A phenylalanine at the end of a helix, just before a loop that begins with glycine, was the landmark of this site on a bacterial VapC family toxin from a type II toxin-antitoxin system. The binder was an antibody Fv. All structures and outcomes were predicted computationally, not measured by experiment.

Target sequence: MILTPDASVLLKWILPGDDEQDTDAALALRDEAVAGILDLVVPQLWIYEVGNTLARRFPDDAEALLASLADFGLAEARLDSNWRRRAVSLSVTYEVAFYDAAYHAVALGLGGVFVTADERYVRRASRAGSISSLRLWRTR

Starting design: VH: QVQLVQSGAEVKKPGASVKVSCKAFGYTFTSYYIHWVRQAPGQGLEWVGWIYIRKGKTRYAQKFQGRVTMTRDTSISTAYMELSRLRSDDTAVYYCARSPPGMANRYLDYWGQGTMVTVSS VL: DIQMTQSPSSVSASVGDRVTIACQASQSVFNVLNWYQQRPGKAPQLLIYKVSSLQSGVPSRFSGSGSGTDFTLTINSLQPEDFATYYCQQSMYNTATFGGGTKLEIK

The two are predicted to dock like this:
């Protein structure tokens, strides 16, 4: 199964979270990927988004934290014209942020599942399919 | 120094089974995958499967489903591959190789020396 | 099963030549593509991982490029020790499928 976690999920692997349930779910997802149960695919922009957050919020540790995520070995999807069309359509149709729609568009294009801790995005865009909240996600 | 040392050459008859061992040195055995790859004489590399050492989880190439079993013994840092119902076209050198965890990290960075398995009547 | 196709199956070249080896996947493997060198009678050795990252100890004359389904290994200024067989390998989809190999021979 292919999953596309966004920055909200990836950051929970390396940082203390505000919500223990979300942190536990993110760590379980990481462990399943390490065990070879899941295939994780993200858009190439993931590292810029995560890097920006780490540099702003944890400047003294940002390089080490970013290296830790990069070493995890996420597969990166090519961002082509089909992805661009899907990402724009998601953002416009469901009135969601383009950066989040970028991840959702990867999952849609692969027949996978976009996993996010952003419950507002899930409520707005669930009808598009290929999406789950982090809290409710379960391995098949 | 990272090293994978395999058991010695085997000669088997059709229908028998073979079990090849791969002992790991110089790294934390449970943190890695062990892959098995074979090479028939004069032929290319053929992936047989992997085992994730920490959990014992396995994946096999479709061609080997039902005939291969991969196991490990973490107390002696050793992985095993057992191939059953041997045929003459199973004659090959069988390599073990390790990879780090993570999807993009399943590259085979250290290889064993190979174990020749000959299947002949 | 994902299939990996290498071309050419063999190539003859001289010391100092530039050689390019192609690898094609039957479906996208993203950036999860690796290259190996195998000298006669030896186990394979990792050259390049994740398309373009050189393994420690591999000379800079080796390079890799590509994404998705189409990948290339390039060897600049061939040396005598580079005459070997080269394999691509994908490791997406919880598998590790090899290409058929490209034998590089001295002309």
């Amino acid at each position: 199964m292919i999953l596309t976690p966004d920055a909200s999920v990836l950051l929970k692997w390396i940082l203390p979270g505000d919500d223990e349930q979300d942190t536990d779910a993110a760590l379980a997802l990481r462990d399943e990927a390490v065990a070879g149960i899941l295939d994780l695919v993200v858009p190439q922009l993931w590292i810029y988004e995560v890097g920006n957050t780490l540099a702003r919020r944890f400047p003294d540790d940002a390089e080490a934290l970013l290296a830790s995520l990069a070493d995890f070995g996420l597969a990166e999807a090519r961002l082509d014209s089909n992805w661009r069309r899907r990402a724009v359509s998601l953002s416009v149709t469901y009135e969601v942020a383009f950066y989040d729609a970028a991840y959702h568009a990867v999952a849609l294009g692969l027949g996978g599942v976009f996993v996010t801790a952003d419950e507002r995005y899930v409520r707005r865009a669930s009808r598009a399919g290929s999406i789950s909240s982090l809290r409710l996600w379960r391995t098949r | 120094q990272v090293q994978l040392v395999q058991s010695g050459a085997e000669v088997k008859k059709p229908g028998a089974s073979v079990k090849v061992s791969c002992k790991a040195f110089g790294y934390t055995f449970t943190s890695y995958y062990i892959h098995w790859v074979r090479q028939a004489p004069g032929q290319g590399l053929e992936w047989v499967g992997w085992i994730y050492i920490r959990k014992g989880k396995t994946r096999y190439a479709q061609k080997f489903q039902g005939r291969v079993t991969m196991t490990r013994d973490t107390s002696i840092s050793t992985a095993y591959m057992e191939l059953s119902r041997l045929r003459s076209d199973d004659t090959a050198v069988y390599y073990c190789a390790r990879s780090p965890p993570g999807m993009a990290n399943r590259y085979l960075d250290y290889w064993g020396q190979g174990t020749m398995v000959t299947v002949s009547s | 099963d994902i299939q990996m196709t290498q071309s050419p199956s063999s190539v003859s070249a001289s010391v100092g030549d530039r050689v390019t080896i192609a690898c094609q996947a039957s479906q996208s493997v993203f950036n999860v593509l690796n290259w190996y060198q195998q000298r006669p009678g030896k186990a394979p050795q990792l050259l390049i991982y994740k398309v373009s990252s050189l393994q420690s100890g591999v000379p800079s004359r080796f390079s890799g490029s590509g994404s998705g389904t189409d990948f290339t290994l390039t060897i600049n200024s061939l040396q005598p020790e580079d005459f070997a067989t080269y394999y691509c390998q994908q490791s997406m989809y919880n598998t590790a499928t090899f290409g058929g190999g490209t034998k590089l021979e001295i002309k």

The prefixes H: and L: mark the antibody's heavy and light chains, while target residues carry no prefix. Numbering is sequential along each chain.

## Design 1: L:F30M

L:F30M, in CDR-L1, scored below the starting design. A flexible thioether replaced an aromatic ring, but neither antibody could be placed reliably on the target, so contacts could not explain the difference.

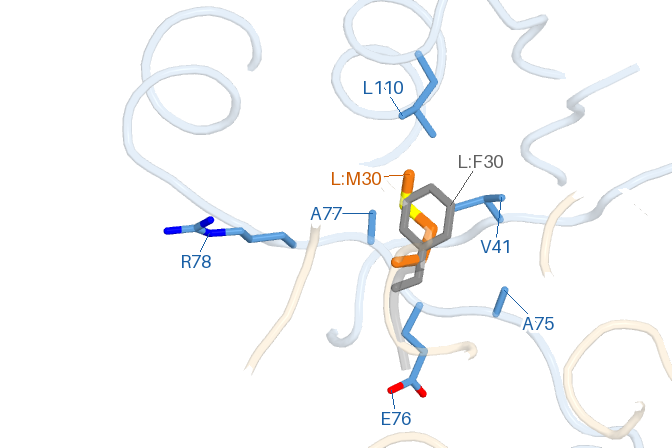
L:F30M near Val41, Ala75, Glu76 and Leu110, with the old side chain gray, the new one orange and target residues blue. In every panel, a dashed line is a polar contact in that particular model; the discussion ignores those that don't recur across predictions.

## Design 2: H:M103W

The calculation disfavored H:M103W, in CDR-H3, relative to the start. The binding geometry remained as uncertain with the bulky indole as with methionine, and the starting design was kept.

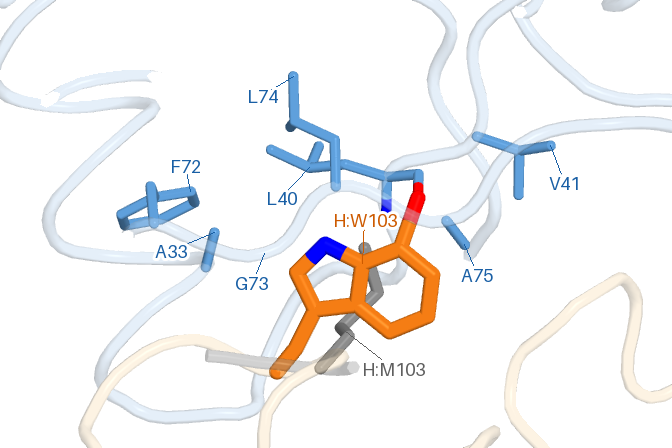
H:M103W with target residues Ala33, Leu40, Phe72 and Gly73.

## Design 3: H:M103T

H:M103T scored far above the start and became the running best. The complex now had a well-defined predicted arrangement, in which H:Thr103 lay against Asp39 on a target strand. Taken with the tryptophan result, this suggested that a compact side chain fitted where longer or bulkier ones did not.

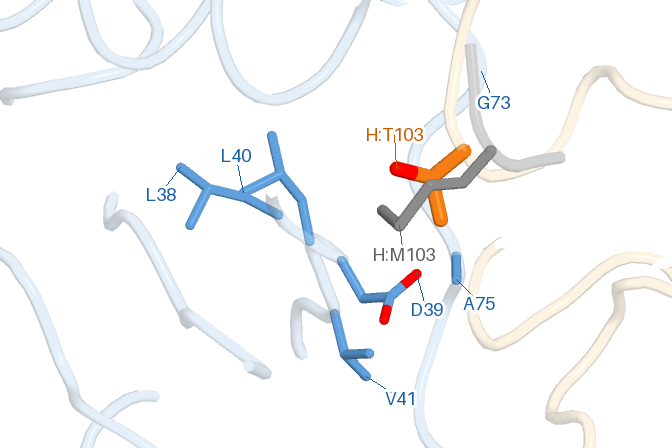
H:M103T beside Leu38, Asp39, Leu40 and Val41 of the target.

## Design 4: H:N105W

With H:N105W, also in CDR-H3, predicted affinity was far lower than for the running best. The asparagine had hydrogen-bonded to the backbone of Asp71 and Phe72, at the helix end, whereas the variant had no dependable placement. A small amide probably suited these backbone groups better than a large ring system.

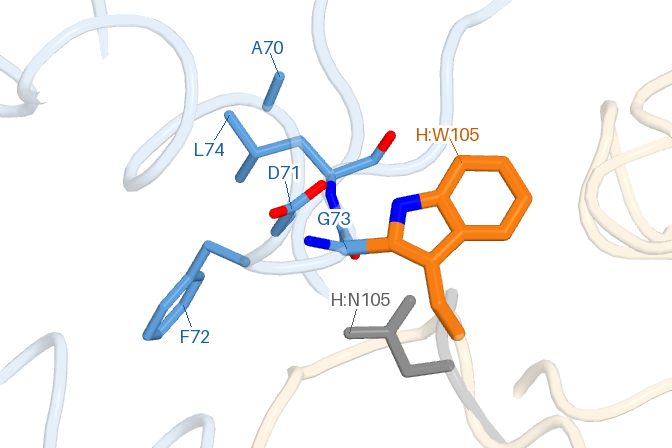
H:N105W and the target segment from Ala70 to Leu74.

## Design 5: L:N31Y

The CDR-L1 mutation L:N31Y was predicted to be very harmful. L:Asn31 had rested against the loop residue Glu76 and hydrogen-bonded to its backbone. With tyrosine the antibody's position became uncertain, perhaps because the longer side chain could not reproduce that close polar contact.

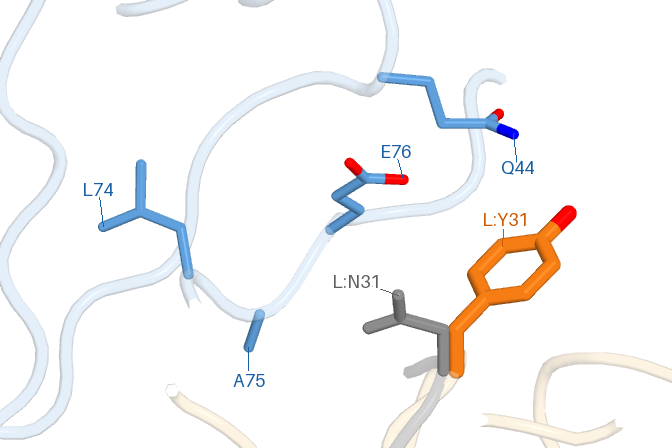
L:N31Y laid onto the earlier design's pose, with Gln44, Leu74, Ala75 and Glu76.

## Design 6: L:Y93K

L:Y93K, in CDR-L3, scored far below the running best. L:Tyr93 had hydrogen-bonded to Asp39 through its own backbone, and the lysine variant gave no reliable complex. Lysine has the same backbone groups and might even have attracted the aspartate, so that contact did not explain the loss.

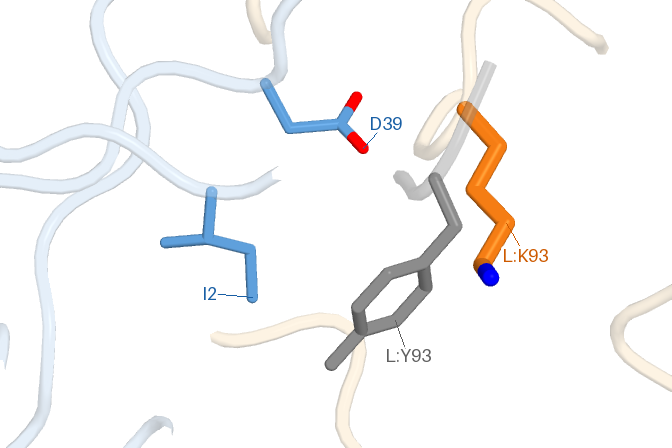
L:Y93K with target residues Ile2 and Asp39.

## Design 7: H:G102L

H:G102L, in CDR-H3, was disfavored by the calculation. Glycine had only grazed Phe72, whereas leucine packed against it. The neighboring H:Thr103 also gained contact with Leu40 and hydrogen bonds to the Phe72 backbone. However, H:Ala104 lost its packing on Gly73 and Leu74, and H:Asn105 its bond to the Asp71 backbone. The loop appeared to have shifted without sufficient compensation.

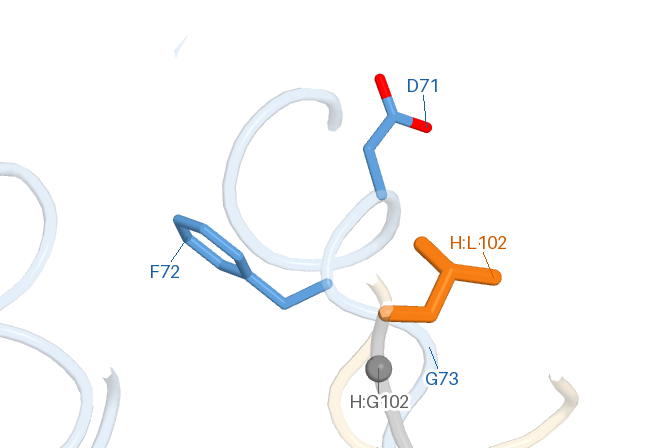
H:G102L beside Asp71, Phe72 and Gly73.

## Design 8: H:K57N

With H:K57N, in CDR-H2, predicted affinity was higher, and the mutation joined H:M103T in the running best. Lysine had made only glancing contact with Ala35 and Ile37, while asparagine hydrogen-bonded to the backbone of Ala35. The last turn of a helix often leaves carbonyls without partners, and a short amide plausibly supplied one here.

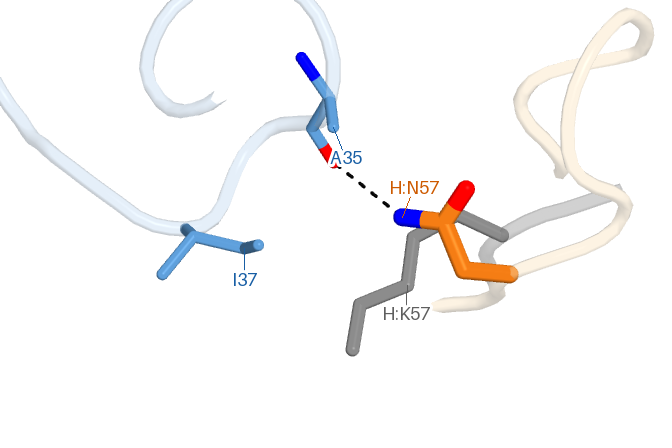
H:K57N with target residues Ala35 and Ile37.

## Design 9: L:F30Y

L:F30Y scored far below the new running best. Phenylalanine had spanned Val41, Ala75, Glu76, Ala77 and Leu110, but tyrosine retained only Val41 and Leu110. The added hydroxyl may have been hard to accommodate on this largely nonpolar patch, displacing the ring from the target loop.

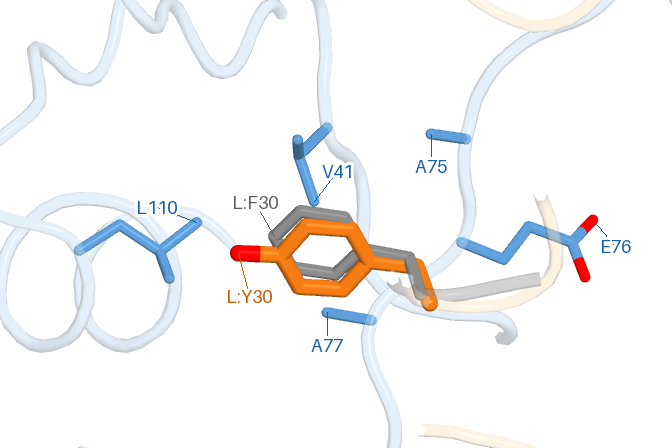
L:F30Y among Val41, Ala75, Glu76, Ala77 and Leu110.

## Design 10: H:Y33L

H:Y33L, in CDR-H1, was predicted to be harmless but offered no clear gain, and it was not carried forward. Tyrosine had hydrogen-bonded to the Val34 backbone, while leucine made no persistent target contact. H:Arg106 gained a bond to that same backbone, which may have offset the loss.

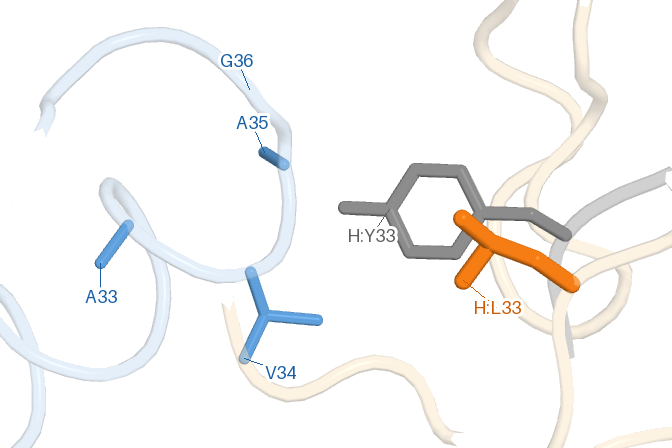
H:Y33L and the target segment from Ala33 to Gly36.

## Design 11: L:N94P

L:N94P, in CDR-L3, was strongly disfavored by the calculation. Asparagine had touched Gly36 and hydrogen-bonded to its backbone, whereas proline lay against Asp39. L:Met92 and L:Tyr93 lost their own contacts with Asp39, and H:Thr103 lost its packing on Ala33. Proline restricts the backbone and lacks an amide hydrogen, so a distorted loop was a plausible cause.

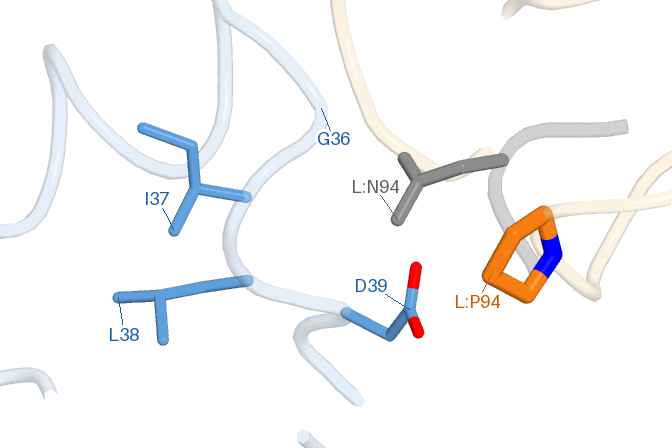
L:N94P beside Gly36, Ile37, Leu38 and Asp39.

## Design 12: L:V32W

After L:V32W, in CDR-L1, predicted affinity was much lower. Valine had sat against the methyl-bearing Ala75, and with tryptophan no trustworthy arrangement emerged. The surfaces probably approached too closely here to admit an indole.

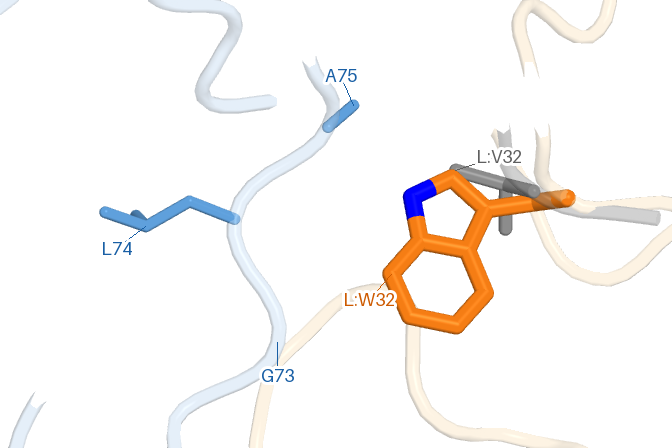
L:V32W with target residues Gly73, Leu74 and Ala75.

## Design 13: H:N105Y

H:N105Y scored below the running best. Tyrosine exchanged the asparagine's bonds to the Asp71 and Phe72 backbone for packing on Gly73 and Leu74 and a bond to the Leu74 backbone. Elsewhere, H:Lys55 gained contact with Ala35. As with tryptophan, an aromatic ring seemed a poor substitute for the small amide, despite the new contacts.

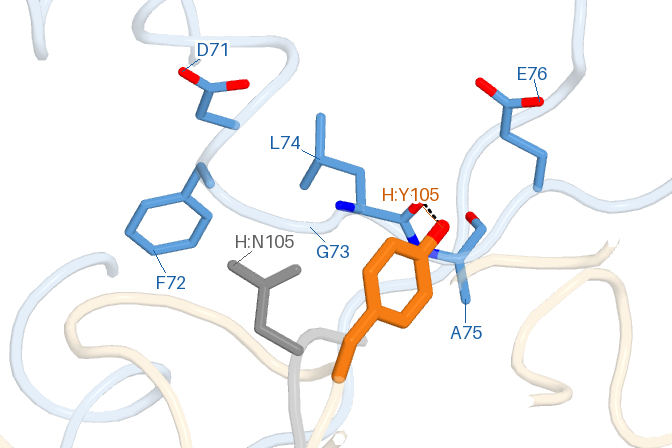
H:N105Y and the target segment from Asp71 to Glu76.

## Design 14: H:G102T

H:G102T was predicted to be very helpful and entered the running best. Where glycine had brushed Val34 and Phe72, threonine packed against Phe72 and Gly73. H:Thr103 gained contact with Trp13 and Leu40, and H:Tyr33 bonded to the Gly36 backbone.

H:Ala104 and H:Asn105 lost the same contacts as with leucine at this position, so those losses alone could not explain the leucine result. The shorter, branched threonine may have seated the loop better against the target's hydrophobic residues.

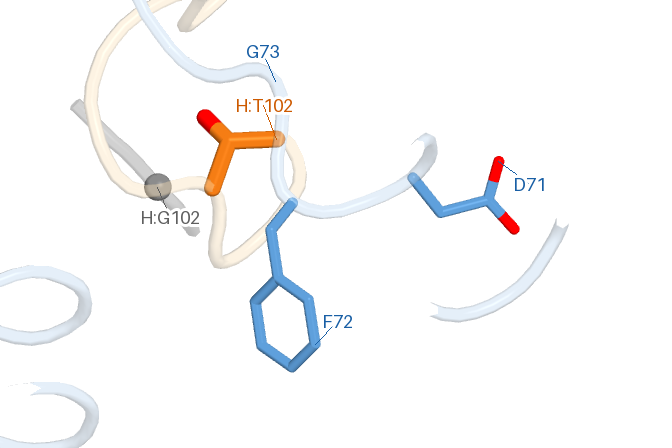
H:G102T beside Asp71, Phe72 and Gly73.

## Design 15: L:N94G

L:N94G scored about level with the running best and was not retained. By now the asparagine hydrogen-bonded to Asp39 and to the backbone of Gly36 and Leu38, while glycine scarcely reached Asp39. H:Tyr33 traded its Gly36 bond for packing on Val34, H:Tyr52 lost contact with Ala35, and H:Ala104 lost a backbone bond to Gly73.

The contacts did not explain why this cost so little. The result did suggest that proline's penalty had arisen from its ring more than from removal of the asparagine.

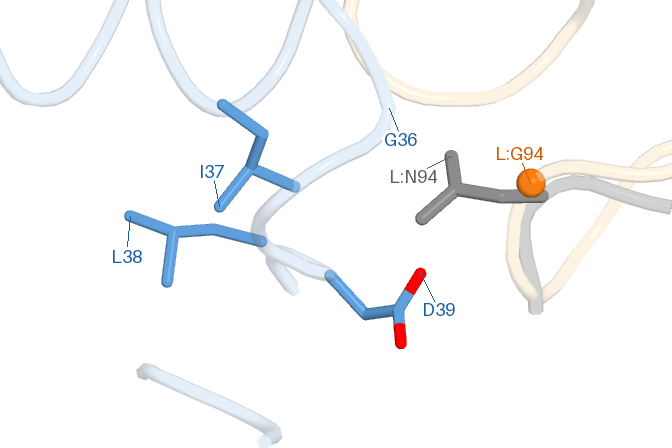
L:N94G with target residues Gly36, Ile37, Leu38 and Asp39.

## The final design

The best design overall combined H:K57N+H:G102T+H:M103T and scored far above the start.

Final sequence: VH: QVQLVQSGAEVKKPGASVKVSCKAFGYTFTSYYIHWVRQAPGQGLEWVGWIYIRKGNTRYAQKFQGRVTMTRDTSISTAYMELSRLRSDDTAVYYCARSPPTTANRYLDYWGQGTMVTVSS VL: DIQMTQSPSSVSASVGDRVTIACQASQSVFNVLNWYQQRPGKAPQLLIYKVSSLQSGVPSRFSGSGSGTDFTLTINSLQPEDFATYYCQQSMYNTATFGGGTKLEIK

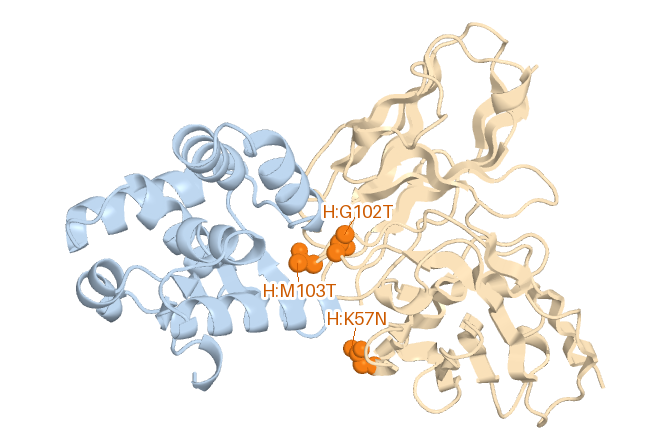
The whole final complex, with the target pale blue, the binder pale orange and side chains that differ from the start as orange spheres.

## What the target asked of a binder

The predictions favored compact CDR-H3 side chains around Phe72 and Gly73. Threonine was preferred to glycine or leucine at H:102, and to methionine or tryptophan at H:103. In the final model, H:Thr103 packed against Trp13, Ala33, Leu40 and Phe72 while hydrogen-bonding to the Phe72 backbone, a dual role suited to a residue with both a methyl and a hydroxyl.

Much of the polar recognition involved the target's backbone, and asparagine was favored over the alternatives tried at H:57, H:105 and L:31. The nonpolar surface around Val41, Ala75 and Leu110 was best served by phenylalanine at L:30 and a small hydrophobic residue, valine, at L:32. Near Asp39, tyrosine was preferred at L:93 and glycine was tolerated at L:94, while near Val34, H:33 tolerated leucine.

The calculations argued against large aromatics at H:103, H:105, L:31 and L:32, a ring hydroxyl at L:30, lysine at L:93 and proline at L:94. Overall, they favored close fit and short hydrogen-bonding side chains over added bulk.